The target was a thioredoxin family protein from a Candidatus Bathyarchaeota archaeon, possibly one domain of a longer chain. The site was formed largely by loops, with contributions from helices and strands, and the binder was a 121-residue nanobody.

Target sequence: MGVNSEMNVKVEVIGVSPPCQRCKTTEENAKKAAEKLAPEGINVEITKLNVAAQETISKYGVLASPAIAINGVVKIMGKVPDASVIERLIRQSITS

Starting nanobody: QVQLQESGGGVVGPGGSLRLACAFSGRLDSNALVAWFRQTPGEERDFVAAILLSSGETSYGDFVEGRFTITRDNAKNTVNLQMNFLKPEDTADYYCAAVNQGYDEDSGTYWGQGTQVTVSS

Modelled complex:
């Protein structure tokens, strides 16, 4: 049975603009996590949000950067997570 | 630790002006994000205005429509909201909030207690 095994996950990397080093590292780690998950049929779309922008604050309130939201839910704030942590959080977002 | 206290609320007629101040004890980090929100009973908080202290970058909620201006006053250790052309729809409790951008796990949102703005004819 060929079932739709691919899943789409939105990951928002939230930081200051222009990005600080912590923000850059967080984005790089999110990209690494996405690369690891692609062969497993998990398609990760990464977008960047400005922590101070109206759209970000309206959606998430005031956040400590860097932050990561997965499918509209903030999972990490004020920390630079390793790629493996992001990978695990993405997996958790699709198994519940 | 930083404590926030709002002031400047009151009663004003339509088209009037008020200036809110968010005073903080101690000094916020130079990279703090400070914002104003408002809330009416039974509704969720609405975003009003924000300023990122590191760059001076500002943003506003759509309903502001150019009527409000957020600024910082380093001499008074405040972040202020100038509200012009007030409408009855602006009636709400106004809260300031701040988050330091350089803190790790100890970072939290600091909230004030709120100040009431009432716009009535």
């Amino acid at each position: 049975m060929g079932v739709n095994s691919e899943m789409n996950v939105k990951v928002e990397v939230i930081g200051v603009s222009p990005p600080c080093q912590r923000c850059k590292t967080t984005e790089e780690n999110a990209k690494k996590a996405a690369e690891k998950l692609a062969p497993e049929g998990i398609n990760v779309e990464i977008t960047k949000l400005n922590v101070a922008a109206q759209e970000t604050i309206s959606k998430y309130g005031v956040l400590a950067s860097p932050a990561i939201a997965i499918n509209g839910v903030v999972k990490i704030m004020g920390k630079v997570p390793d790629a493996s942590v992001i990978e695990r959080l993405i997996r958790q977002s699709i198994t519940s | 630790q930083v404590q926030l206290q709002e002031s400047g609320g009151g009663v004003v007629g339509p088209g009037g002006s008020l200036r809110l101040a968010c005073a903080f004890s101690g000094r916020l980090d130079s990279n703090a994000l400070v914002a104003w929100f408002r809330q009416t009973p039974g509704e969720e908080r609405d975003f009003v205005a924000a300023i990122l202290l590191s760059s001076g970058e500002t943003s506003y909620g759509d309903f502001v429509e150019g009527r409000f201006t957020i600024t910082r006053d380093n001499a008074k250790n405040t972040v202020n909201l100038q509200m012009n052309f007030l409408k009855p729809e602006d009636t709400a409790d106004y809260y300031c909030a701040a988050v330091n951008q350089g803190y790790d796990e100890d970072s939290g949102t600091y909230w004030g207690q709120g100040t009431q703005v009432t716009v009535s004819s």

Residues were numbered sequentially along each chain, without an antibody numbering scheme. All structures and effects of sequence changes were computational predictions rather than measurements. Each candidate was built from, and compared with, the best design at that point (the parent).

In the starting model, the nanobody's CDR1 and framework covered a nonpolar target patch comprising V51, A52, I57 and V62. CDR2 lay near target residues N50 to Q54, and CDR3 ran along V62 to S65 and reached K79.

The first candidate carried S107->P in CDR3, where the serine grazed target A64. Predicted binding was essentially unchanged. The proline rested against target M77, but this nonpolar contact brought no evident gain, and the change was not kept.

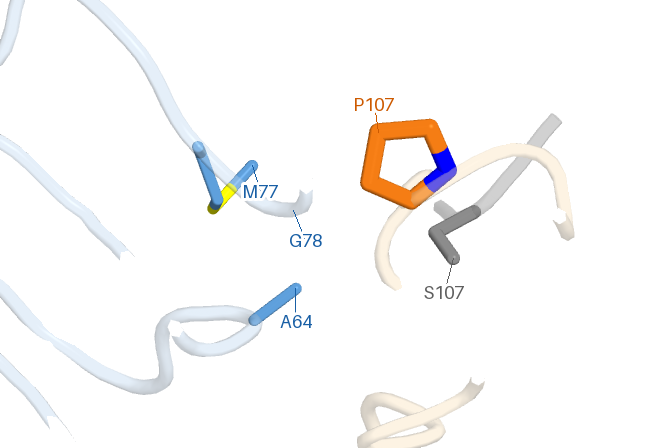
Close-up of S107->P with target A64, M77 and G78, showing the old side chain in gray, the new one in orange and target residues in blue. Each close-up shows one of several predicted models, with close polar atoms joined by dashes; the text counts only contacts that most of the models share.

E105->R reversed the charge of a CDR3 residue that formed a salt bridge with target K79. The change was computed to be neutral and was set aside. The arginine made no persistent target contact, so the salt bridge probably contributed little, as is common for solvent-exposed ion pairs.

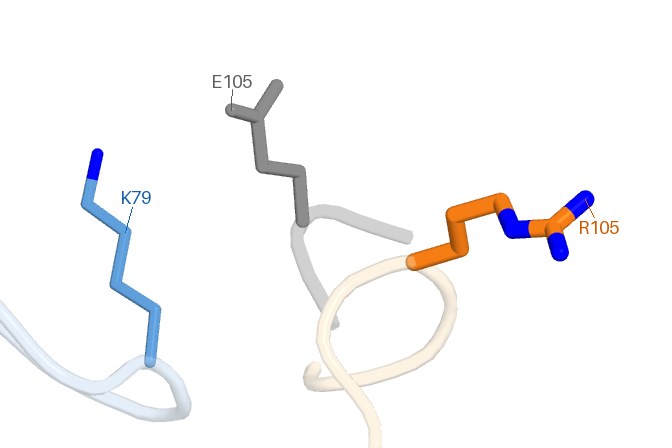
Close-up of E105->R with target K79.

In CDR2, S59 hydrogen-bonded to the backbone of target A52 and lay against A53 and Q54. S59->N was predicted to diminish binding sharply, and the candidate could not be placed on the target with confidence. The longer amide may have been unable to fit where the short hydroxyl met the backbone.

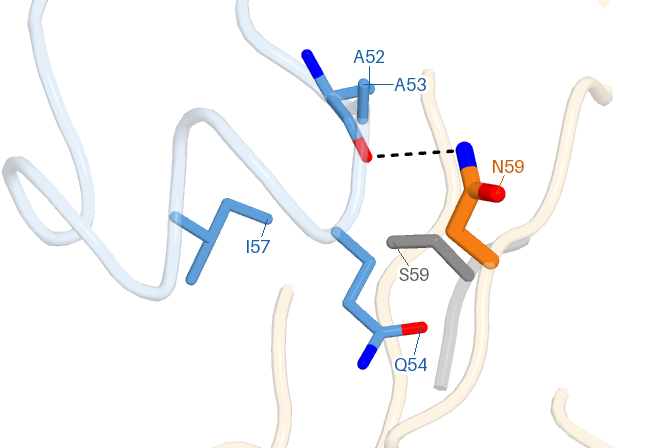
Close-up of S59->N with target A52, A53, Q54 and I57.

D104->Y placed an aromatic ring at a CDR3 position that only brushed target G78. It was expected neither to help nor to hurt, and the aspartate stayed. The tyrosine found no lasting partner on the target, suggesting a peripheral position.

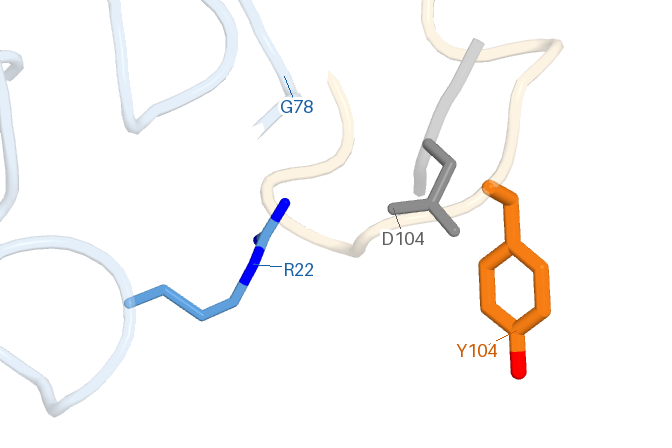
Close-up of D104->Y with target R22 and G78.

E57->D shortened a CDR2 side chain that hydrogen-bonded to target N50. This candidate was a poorer predicted binder. The aspartate kept the charge but lost regular contact with the target, probably because it was a methylene too short to reach N50.

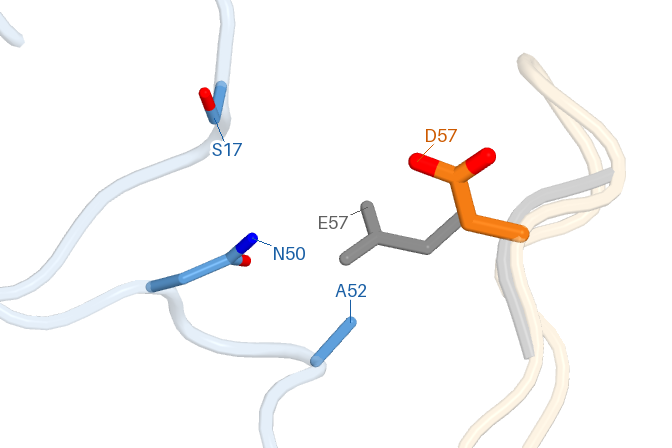
Close-up of E57->D with target S17, N50 and A52.

L33 of CDR1 sat against target V51, A52 and V62. Replacing it with its isomer, L33->I, was computed to be strongly unfavorable, and no reliable binding arrangement emerged. Isoleucine is similarly hydrophobic but branches nearer the backbone, so this patch appeared to select for shape.

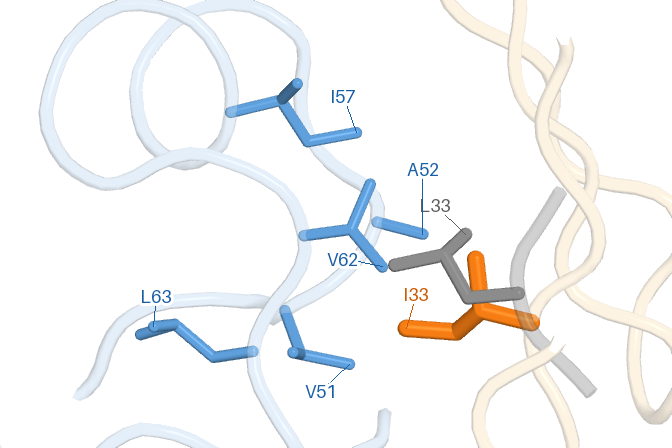
Close-up of L33->I with target V51, A52, I57, V62 and L63.

S107->K introduced a long, positive side chain in place of the CDR3 serine that skimmed target A64. Predicted binding stayed about level, and the starting design remained the parent. The lysine touched target M77, G78 and K79 only lightly, consistent with a tolerant position at the rim of the interface.

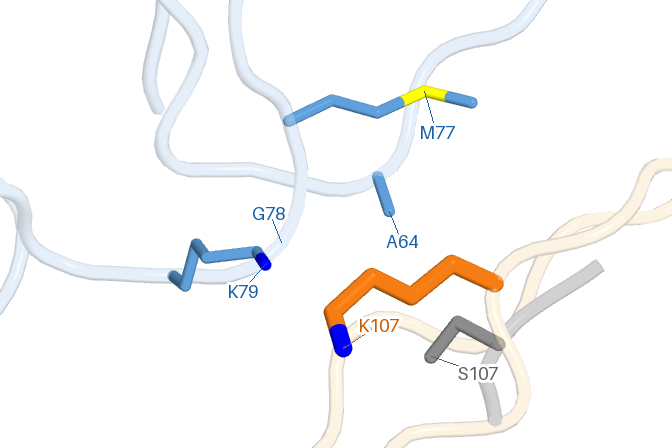
Close-up of S107->K with target A64, M77, G78 and K79.

S59->G removed the CDR2 side chain that bonded to the target A52 backbone and contacted A53 and Q54. The change was expected to hurt binding severely, and it left the placement of the nanobody uncertain. Because a larger and a smaller residue both fared badly, the position probably required serine's combination of compact size and a hydroxyl.

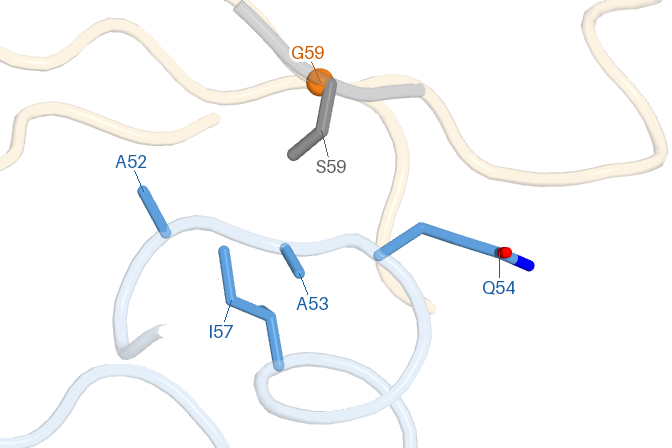
Close-up of S59->G, superposed on the parent's pose, with target A52, A53, Q54 and I57.

G108->R altered a CDR3 glycine that had no consistent contact with the target. It was predicted to boost binding, and this candidate became the parent. The arginine did not engage the target either, so contacts did not explain the gain. An indirect effect, such as reduced loop flexibility, was possible.

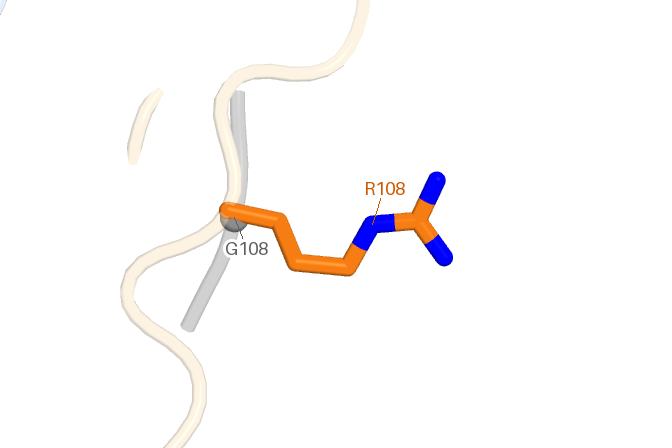
Close-up of G108->R, with no target residue near enough to be drawn.

S107->P was then made in the R108 parent, whose serine lightly touched target A64, M77 and G78. The result was a comparable predicted binder, and the parent was retained. The proline packed against A64 and M77, but the closer contact gave no clear advantage.

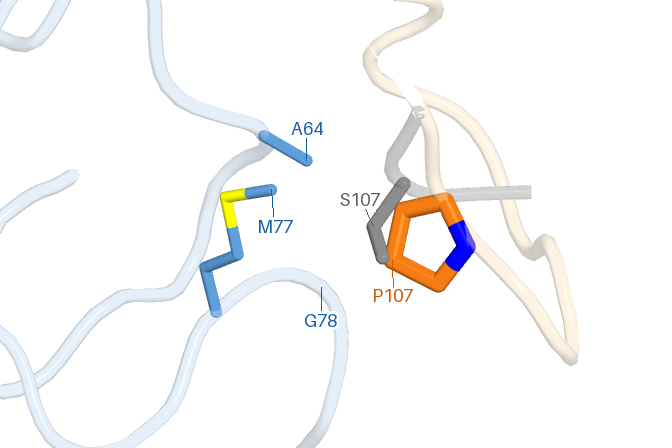
Close-up of S107->P with target A64, M77 and G78.

Q101 of CDR3 hydrogen-bonded to the backbone of target L63 and S65 and to the S65 side chain, while lying against A64. Q101->L was computed to be highly unfavorable. The leucine still contacted A64 and S65 but could form none of those bonds, and it may have buried polar backbone groups without a partner.

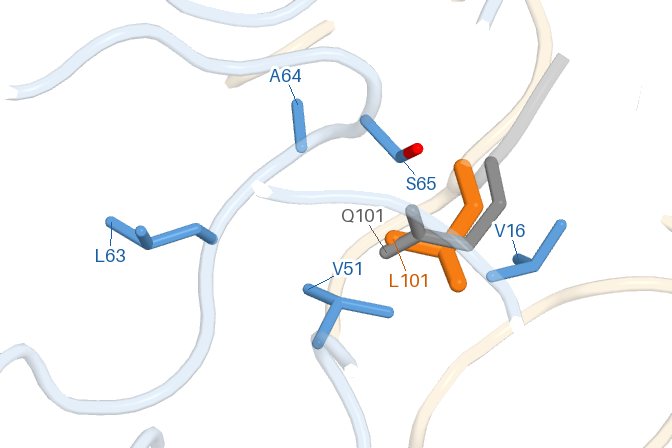
Close-up of Q101->L with target V16, V51, L63, A64 and S65.

D104->N removed the charge from the CDR3 aspartate at the fringe of target G78. It had no appreciable effect on predicted binding and was not adopted. Like the tyrosine, the asparagine made no stable target contact, suggesting that neither charge nor size mattered much here.

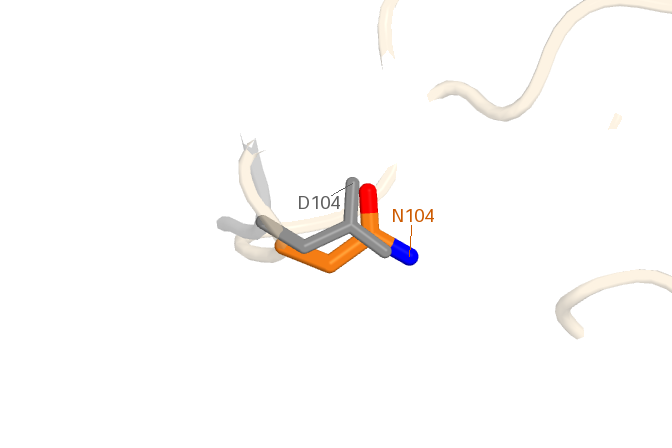
Close-up of D104->N, with no target residue near enough to be drawn.

A97->I enlarged a residue at the base of CDR3 that made only glancing contact with target V62. Binding was predicted to diminish. The isoleucine packed against V62, but nanobody V99 lost its contact with target L63, suggesting that the added bulk displaced neighboring packing.

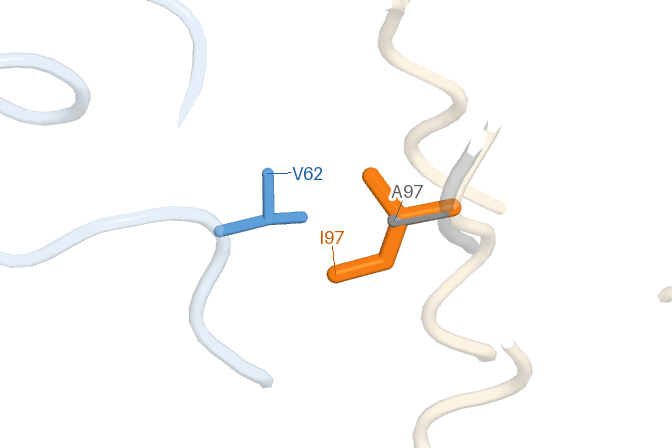
Close-up of A97->I with target V62.

V99->A trimmed a CDR3 side chain that rested on target V62, L63 and A64. This candidate was a better predicted binder and became the parent. The alanine retained only the A64 contact, and nanobody S59 lost its contact with target A53. However, nanobody Q101 now reached target V16, and nanobody T109 packed against target V62 and hydrogen-bonded to its backbone. The smaller residue probably let CDR3 settle closer to the target.

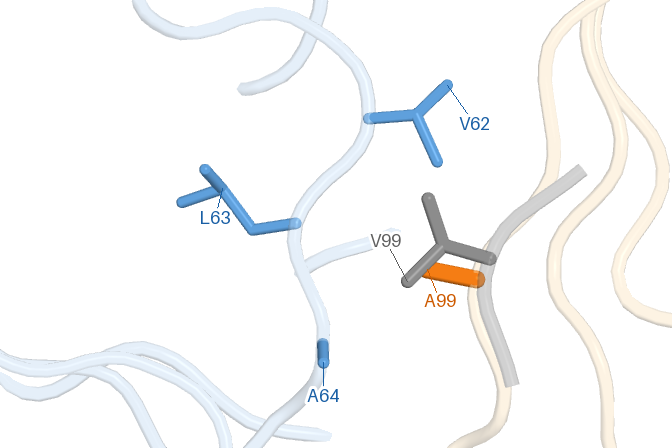
Close-up of V99->A with target V62, L63 and A64.

In the parent carrying A99 and R108, S107 lay against target G78. Here S107->P was computed to be favorable, and it was carried forward. The proline contacted target M77, G78 and K79, although the backbone of nanobody G102 lost a hydrogen bond to target R22. Since the same change had been neutral in both earlier backgrounds, its benefit probably depended on how the loop sat after V99->A.

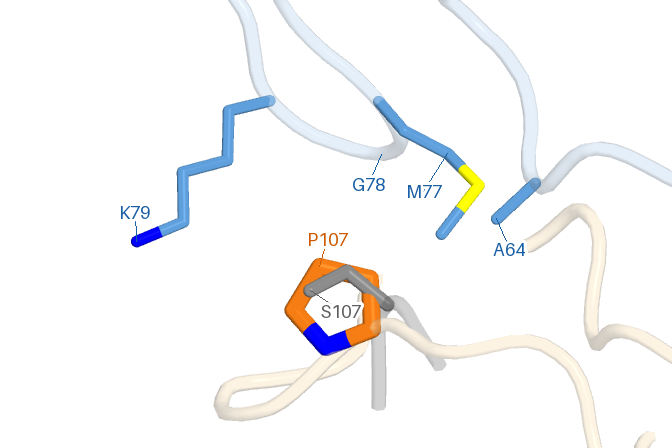
Close-up of S107->P with target A64, M77, G78 and K79.

A99->I placed a large branched side chain at the CDR3 position where alanine contacted target A64. It was expected to hurt binding substantially. The isoleucine touched target V62 and A64, but nanobody F37, A97 and Q101 lost their contacts with target G61, V62 and V16, respectively. The order of preference (alanine, valine, isoleucine) suggested that bulk here propped the surfaces apart.

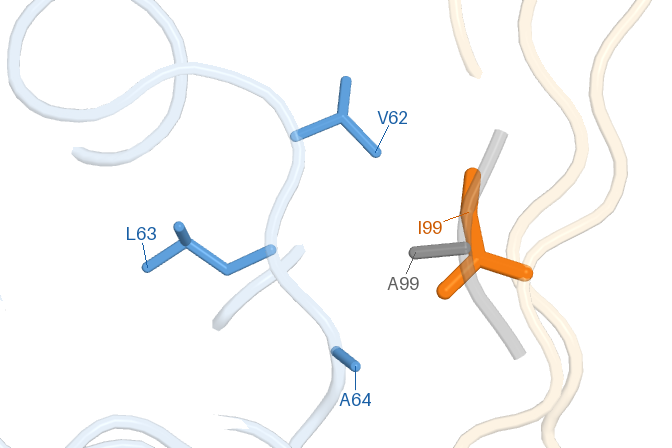
Close-up of A99->I with target V62, L63 and A64.

The best design overall combined V99->A, S107->P and G108->R. It was a far better predicted binder than the starting nanobody, and its interface was modelled with confidence.

Final nanobody: QVQLQESGGGVVGPGGSLRLACAFSGRLDSNALVAWFRQTPGEERDFVAAILLSSGETSYGDFVEGRFTITRDNAKNTVNLQMNFLKPEDTADYYCAAANQGYDEDPRTYWGQGTQVTVSS

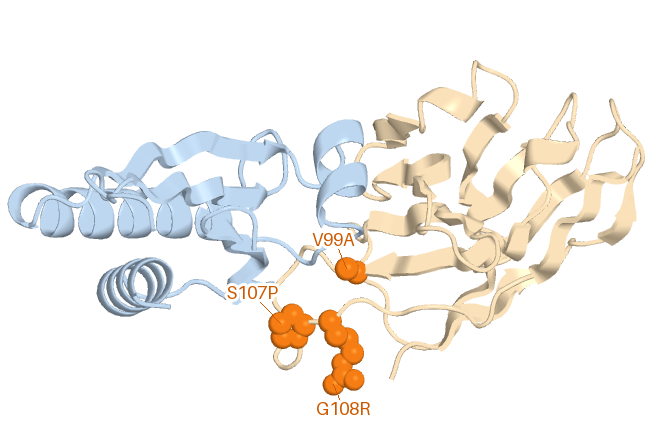
The whole final complex, with the target in pale blue, the nanobody in pale orange and the side chains that differ from the start as orange spheres.

Taken together, the predictions favored a binder that fitted closely over the target's nonpolar patch while satisfying the exposed backbone beside it. Target V51, A52 and V62 were better served by leucine than by isoleucine at nanobody position 33. Framework F37 and F47 covered target I57, and framework D62 hydrogen-bonded to target Q54, although these residues were not varied. The preferred polar partners were serine at position 59 for the target A52 backbone, glutamine at 101 for target L63 and S65, and the full reach of glutamate at 57 for target N50.

Opposite target V62 to A64, the predictions favored alanines at nanobody positions 97 and 99, with T109 bonding to the target V62 backbone. In that setting, proline at 107 suited target M77 to K79. Arginine at 108 was favored without direct contact, whereas positions 104 and 105 tolerated the changes tried. The features to avoid were added bulk at 97 or 99, branching near the backbone at 33, and replacements that removed the hydrogen bonds made from 57, 59 or 101.